User: The target is the DUF1040 family protein from Herbaspirillum sp. SJZ107.

Target sequence: MPTMRDPARIDEVLKLLREVWTLEPDLRLGQLIYNAARISEPGLSDVFSIEDSSLYKGLARYLEQIQVDRSLKPTNE

Starting antibody Fv: VH: EVQLVESGGGLVQPGGSLRLSCAASGFTLSSYAMHWVRQAPGKGLEWVGALFTDGNTYYNSNLKSRFTISRDTSKNTVYLQMNSLRAEDTAVYYCARELIKGGAFLLDYWGQGTLVTVSS VL: DIQMTQSPSSLSASVGDRVTITCRASESIFKFLSWYQQKPGKAPKLLIYNAKSLQSGVPSRFSGSGSGTDFTLTISSLQPEDFATYYCKQDKTNPWTFGQGTKVEIK

This is the structural model for those sequences.
């Protein structure tokens, strides 16, 4: 297989994961990962098959919603 | 102040089509998934479908692709296009905003609903 | 689809009563259950999410419990404004489904 996953993604994913988890510290890591996975893929039956890009998208969406819920983002368009 | 206002309901014949609108104010519609939920007279709530922020849509499988959810972000409005309407589609149609909290998908703000009556 | 079954379908109670409503899922939904209150002619209002977390602005007399398939909504001391229909909803698996509702009426 000539194509491999980019190792630079590791730091990007971990940084975002830490940021979300820091804001939701009462979650277990497994819960955080599961919640992020289901945010990006609402029909997901298992986490084993999720791609890192999809999990990253879920984490980013989770962060955005935490910020909105805590009134950290503008409400106007 | 968050508000959702549905419109476009009314009387329609079986087999007809109707487009409902949900005008949002007090928040940026593109930042939230938006849902449609219906309630037949004297009956319970039934989830119709959702439009997620990335543009993906999900529908109640029982509606068999007769309904389509879309949005116009320039008007801060989400739509429900209903085709091939049947008597059992008679209901009050609510739009609702999704909030993701604690990993759950919550419907934190609802409109007051618009009545669709499918009758000869 | 995950079927959500509420019990009872209706009940009569007096102000000050403790009220318990149950919701059963046809398969495990972990903790992904929310409770909604609906008064006649009005849209539903979110009360509880993740089975037991109280939504902002909801009085503390409301509480939720359960996980897996069996869930309970409790009103510790019923107030006049609590006469309504209550719905559970699962958000684990599409399509999201509601229970059939429990009507709480004044005795």
């Amino acid at each position: 297989m000539p194509t491999m996953r980019d190792p630079a993604r590791i730091d990007e994913v971990l940084k975002l994961l830490r940021e979300v988890w820091t804001l939701e510290p009462d979650l277990r890591l497994g819960q955080l990962i599961y919640n992020a996975a289901r945010i990006s893929e609402p029909g997901l039956s298992d986490v084993f098959s999720i791609e890192d890009s999809s999990l990253y998208k879920g984490l980013a969406r989770y962060l955005e919603q935490i910020q909105v819920d805590r009134s950290l983002k503008p409400t106007n368009e | 102040e968050v508000q959702l206002v549905e419109s476009g309901g009314g009387l329609v014949q079986p087999g007809g089509s109707l487009r409902l609108s949900c005008a949002a104010s007090g928040f940026t519609l593109s930042s939230y998934a938006m849902h449609w939920v219906r309630q037949a007279p004297g009956k319970g709530l039934e989830w119709v479908g959702a439009l997620f922020t990335d543009g993906n849509t999900y529908y109640n499988s029982n509606l068999k692709s007769r309904f389509t959810i879309s949005r116009d972000t320039s008007k801060n409005t989400v739509y429900l296009q209903m085709n091939s309407l049947r008597a059992e589609d008679t209901a009050v149609y609510y739009c609702a905003r999704e909030l993701i909290k604690g990993g759950a998908f919550l419907l934190d703000y609802w409109g007051q609903g618009t009545l669709v009556t499918v009758s000869s | 689809d995950i079927q959500m079954t509420q019990s009872p379908s209706s009940l009569s109670a007096s102000v000050g009563d403790r009220v318990t409503i149950t919701c059963r899922a046809s398969e495990s939904i972990f903790k992904f259950l929310s409770w909604y209150q609906q008064k006649p002619g009005k849209a539903p209002k979110l009360l509880i999410y993740n089975a037991k977390s109280l939504q902002s602005g909801v009085p503390s007399r409301f509480s939720g419990s359960g996980s897996g398939t069996d869930f309970t909504l409790t009103i510790s001391s019923l107030q006049p404004e609590d006469f309504a229909t209550y719905y559970c909803k699962q958000d684990k698996t599409n399509p999201w489904t509601f229970g059939q509702g429990t009507k709480v009426e004044i005795k």

Expert: All structures and effects here are computed, not measured by experiment.

User: Numbering each chain sequentially, with H: for heavy, L: for light and no prefix for the target, is binding enhanced by the L:F30I variant?

Expert: No, predicted binding is essentially unaltered. Isoleucine in CDR-L1 rests against Tyr34 as phenylalanine does, suggesting this contact needs no aromatic ring. The starting design remains the reference.

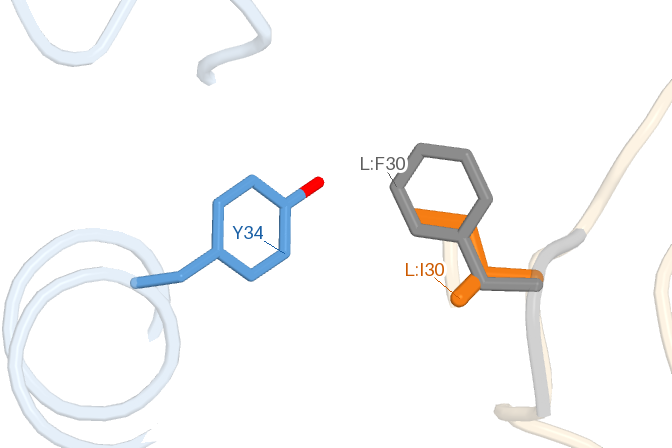
L:F30I beside Tyr34, with the old side chain gray, the new one orange and the target blue. Only one of the repeated predictions is pictured each time, with dashes for its possible hydrogen bonds; the description keeps to bonds found in a majority of the models.

User: Is the H:G26L+H:T53G+H:A104K variant a stronger or weaker binder than the reference?

Expert: Weaker, by prediction. H:Leu26 makes no lasting contact, H:Gly53 only grazes Arg61 where threonine packs, and H:Lys104 trades a faint touch on Arg38 for one on Gln31. The pose shifts, gaining an H:Glu98 salt bridge to Arg38 and packing against Gln65, but losing the H:Asp54 salt bridge to Lys57 and hydrogen bonds to Arg38 and Arg61. No single swap can be blamed.

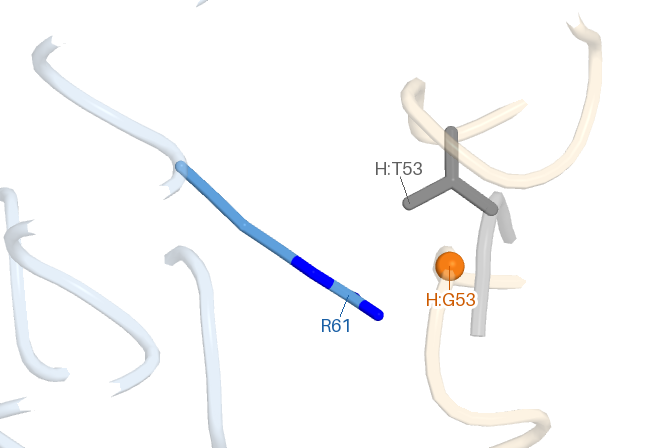
H:T53G beside target Arg61.

User: Is H:G26L alone going to bind the target worse?

Expert: No, it is expected to bind about equally, so the reference stays. Neither residue at this CDR-H1 position steadily contacts the target. The preceding loss therefore probably involves one or both of the other swaps.

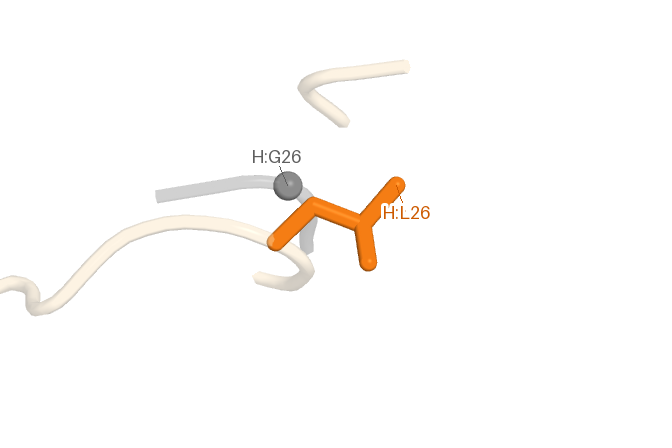
H:G26L, with no target residue near enough to draw.

User: For binding to the target, is L:N94Q an upgrade or a downgrade?

Expert: A predicted upgrade, and the new reference. In CDR-L3, asparagine only brushes Pro42 and Gly43, whereas glutamine lies against Pro42 and forms a backbone-to-backbone hydrogen bond with it. L:Thr93 and L:Trp96 also engage Pro42, and the L:Lys92 backbone bonds to Arg38, although L:Asp91 loses its salt bridge there. The longer side chain may help seat CDR-L3 against the target's loop.

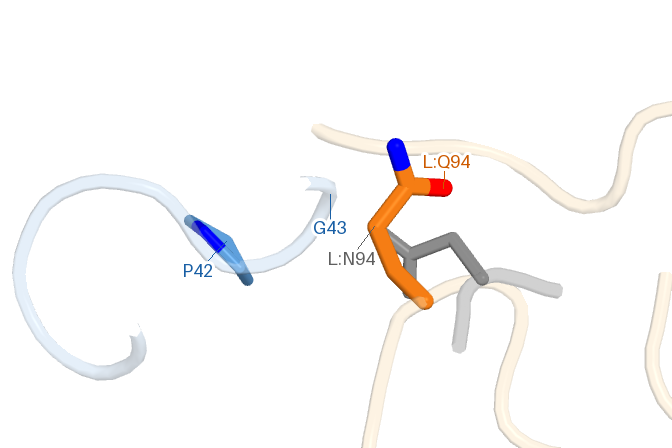
L:N94Q beside target Pro42 and Gly43.

User: Is binding enhanced by the H:Y32P variant?

Expert: No, modelled binding is diminished. Tyrosine in CDR-H1 leans on Val68, while proline has no steady contact, so lost packing is a plausible cause. H:Gly102 gains a backbone hydrogen bond to Asn35, but H:Lys101 now sits near Lys73, which may repel it.

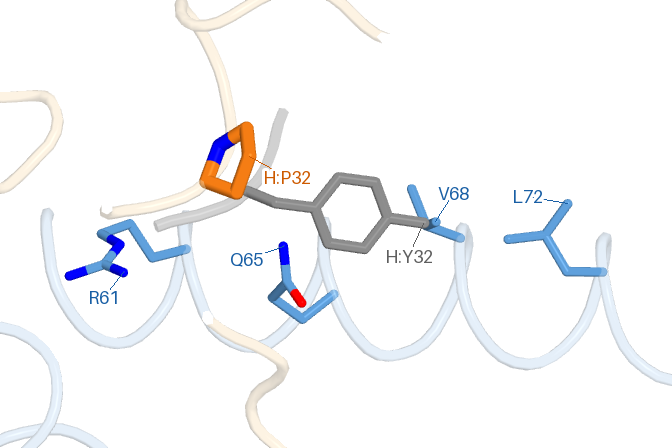
H:Y32P with target Arg61, Gln65, Val68 and Leu72.

User: Is H:F52Q+H:Y58N+L:T93K stronger or weaker than the reference?

Expert: Stronger in the predictions, so all three swaps carry forward. In CDR-H2, H:Gln52 keeps phenylalanine's packing against Pro42, while H:Asn58 gives up tyrosine's and just skims Gly43. L:Lys93 replaces threonine's hydrogen bond to the Pro42 backbone with packing against Gly43. The L:Asp91 salt bridge returns, though H:Asp54 and L:Trp96 lose packing. Pro42 apparently does not need all those aromatic neighbours, but the gain cannot be assigned to one swap.

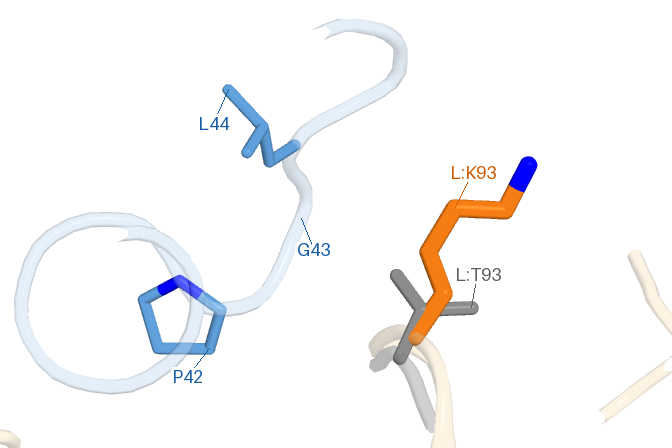
L:T93K with target Pro42, Gly43 and Leu44.

User: Is the H:T53I variant going to bind worse?

Expert: No, about equally, as modelled, and it is not kept. Isoleucine sits against Arg61 as threonine does, although the H:Ser31 backbone loses its hydrogen bond to that residue. Both side chains are branched, and the hydroxyl appears dispensable.

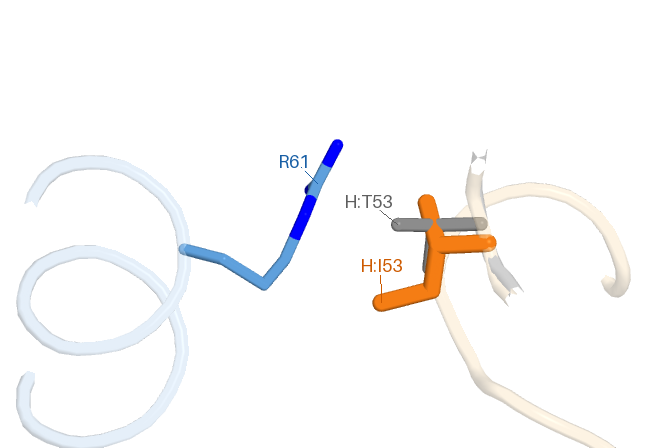
H:T53I beside target Arg61.

User: Is H:F105V an upgrade or a downgrade for binding?

Expert: A large predicted downgrade. This CDR-H3 phenylalanine covers Arg38 and Ile39, a span valine is probably too short to fill. The variant cannot be placed reliably on the target, so its contacts are unknown.

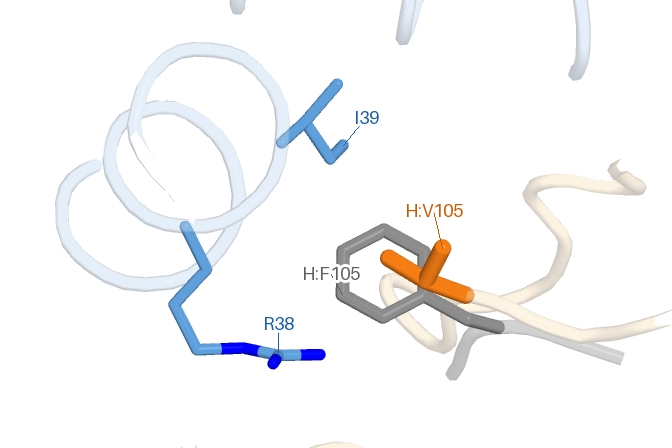
H:F105V with target Arg38 and Ile39.

User: Does H:G103R enhance binding?

Expert: No, computed binding is greatly diminished. The glycine backbone in CDR-H3 hydrogen-bonds to Arg38 and Tyr62, and arginine keeps only the Arg38 bond. The H:Ile100 bond to Gln65 also goes, as do the L:Asp91 salt bridge and L:Lys92 bond to Arg38. A bulky, positive residue probably fits poorly in a loop held so close to a target arginine.

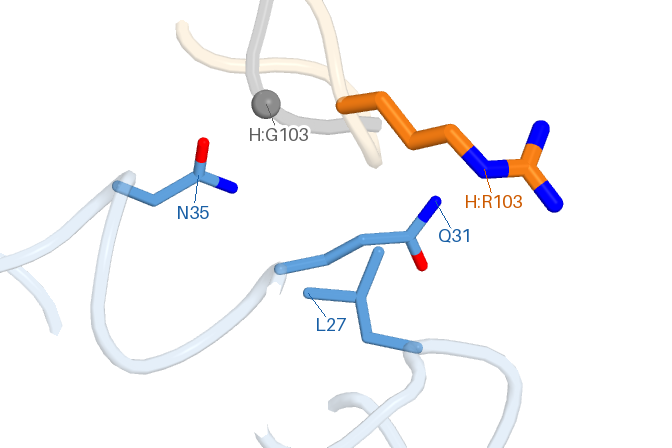
H:G103R, with the old binder laid onto the new pose, near target Leu27, Gln31 and Asn35.

User: Is the L:F32L variant a stronger or weaker binder?

Expert: Weaker, the predictions say. The CDR-L1 ring presses against Tyr34 and Arg38, both of which leucine hardly reaches. The L:Asp91 salt bridge disappears, along with packing by H:Gln52 and L:Lys93. A broad aromatic face seems to suit these flat target groups.

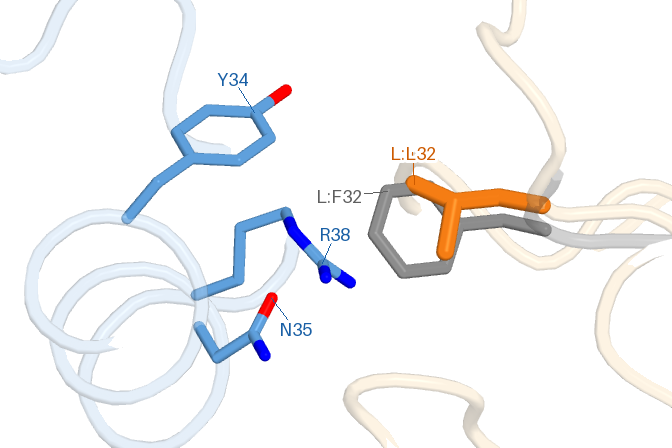
L:F32L with target Tyr34, Asn35 and Arg38.

User: Is L:K93Y going to bind the target worse?

Expert: Yes, it is expected to bind worse. Lysine lies against Gly43, whereas tyrosine only grazes Leu44 and Ser45, and H:Gln52 loses its packing against Pro42. A rigid ring may follow this loop less well than a flexible chain.

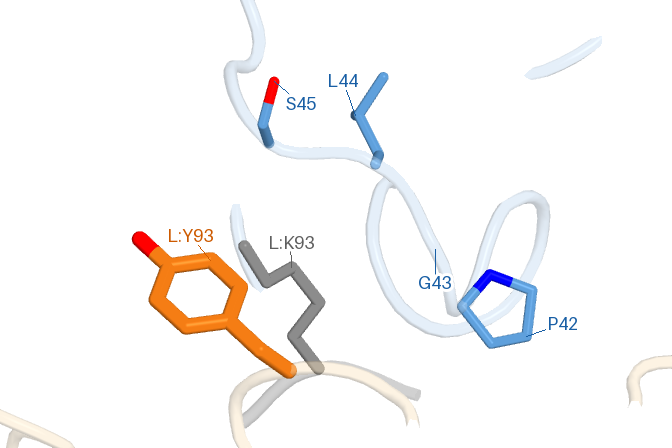
L:K93Y with target Pro42, Gly43, Leu44 and Ser45.

User: For binding, is the H:Y32K variant an upgrade or a downgrade?

Expert: A steep downgrade, as computed. In the current reference, tyrosine lightly touches Arg61, Gln65, Val68 and Leu72. Lysine gains a hydrogen bond to Gln65, but H:Ile100 loses its own, and H:Gln52 no longer packs against Pro42. Since proline also fares poorly, the ring may help shape this part of the interface.

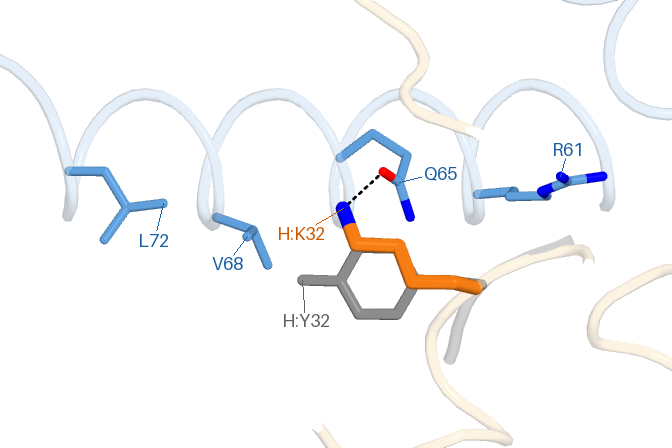
H:Y32K with target Arg61, Gln65, Val68 and Leu72.

User: Is binding enhanced by H:S31Q+H:A33T+L:K92Y?

Expert: No, predicted binding falls sharply. H:Gln31 lacks serine's backbone bond to Arg61 and merely brushes Gln65. H:Thr33, like alanine, scarcely meets Arg61. L:Tyr92 keeps the backbone bond to Arg38 and adds packing against Tyr34, but L:Phe30 loses its hold on Tyr34, as does L:Lys93 on Gly43. The added bulk may displace existing contacts, though the swaps' effects cannot be separated.

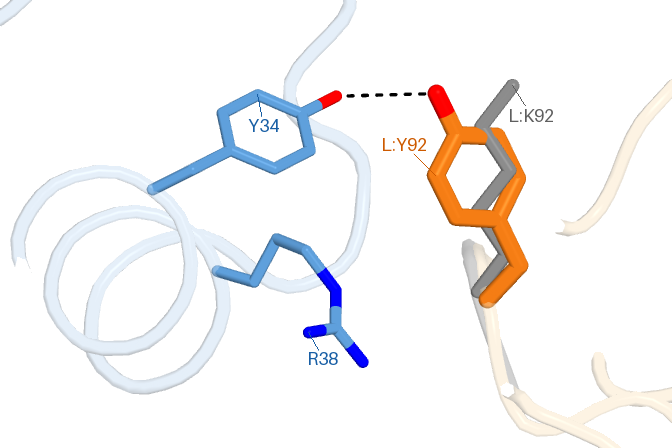
L:K92Y with target Tyr34 and Arg38.

User: Is H:I100T stronger or weaker than the reference?

Expert: Far weaker, by prediction. Threonine retains this CDR-H3 position's packing against Ile39 and Gln65 and its backbone bond to Gln65, while H:Gln52 loses its packing against Pro42. The contacts hardly explain so large a drop. Perhaps a smaller, polar side chain is a poor partner for hydrophobic Ile39.

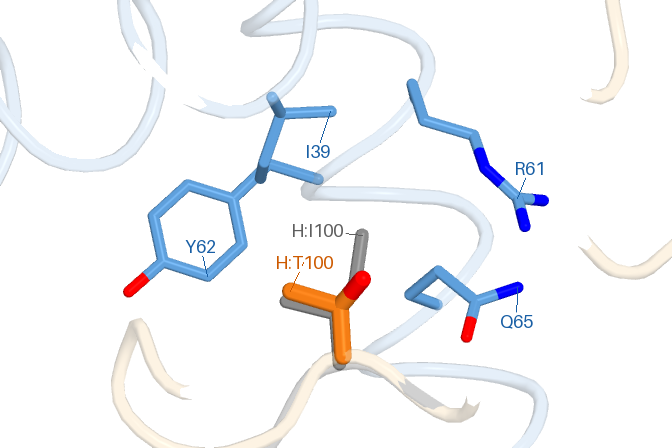
H:I100T with target Ile39, Arg61, Tyr62 and Gln65.

User: Is the H:L99F variant going to bind worse?

Expert: No, it is predicted to bind better and becomes the reference. Leucine in CDR-H3 only skims Gln65, Val68 and Asp69, while phenylalanine settles against all three. The larger ring probably covers this helix face more fully, and the gain comes despite losing the L:Asp91 salt bridge.

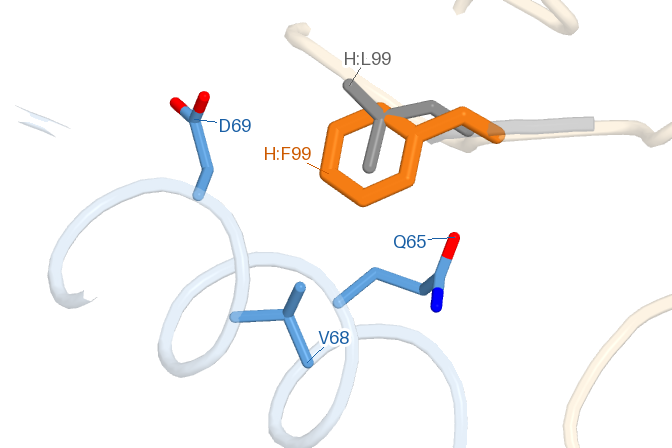
H:L99F with target Gln65, Val68 and Asp69.

User: Which design is best overall?

Expert: The one carrying H:F52Q+H:Y58N+H:L99F+L:T93K+L:N94Q. It is predicted to bind far better than the start, with a confidently modelled interface.

Final sequence: VH: EVQLVESGGGLVQPGGSLRLSCAASGFTLSSYAMHWVRQAPGKGLEWVGALQTDGNTNYNSNLKSRFTISRDTSKNTVYLQMNSLRAEDTAVYYCAREFIKGGAFLLDYWGQGTLVTVSS VL: DIQMTQSPSSLSASVGDRVTITCRASESIFKFLSWYQQKPGKAPKLLIYNAKSLQSGVPSRFSGSGSGTDFTLTISSLQPEDFATYYCKQDKKQPWTFGQGTKVEIK

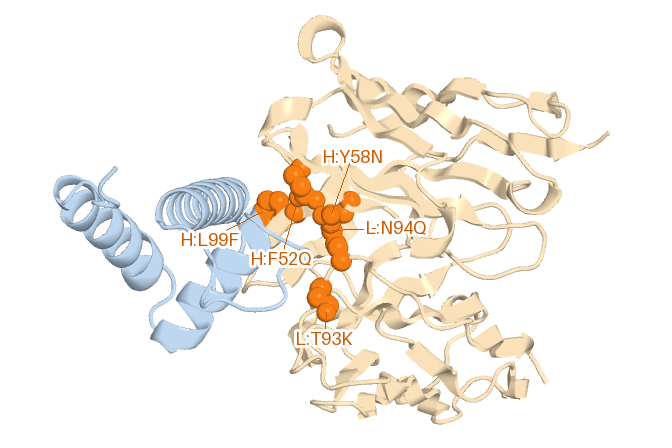
The final complex, with the target pale blue, the binder pale orange and the changed side chains as orange spheres.

User: What does this target want from a binder?

Expert: The predictions favor large hydrophobic side chains on its helices: H:Phe105 on Arg38 and Ile39, H:Ile100 on Ile39, Arg61 and Gln65, H:Phe99 on Gln65, Val68 and Asp69, and L:Phe32 on Tyr34 and Arg38. Backbone hydrogen bonds from H:Gly103, L:Asp91 and L:Lys92 hold Arg38, while a salt bridge there appears optional. H:Asp54 and H:Lys101 supply opposite charges for Lys57 and Asp69. At the Pro42 and Gly43 loop, they favor L:Gln94, plus H:Gln52, H:Asn58 and L:Lys93 as a set.

Isoleucine is tolerated in place of L:Phe30 or H:Thr53. The predictions argue against shrinking the central hydrophobic residues or making H:Ile100 polar, crowding H:Gly103's position with arginine, replacing L:Lys93 with tyrosine, and exchanging H:Tyr32 for proline or lysine.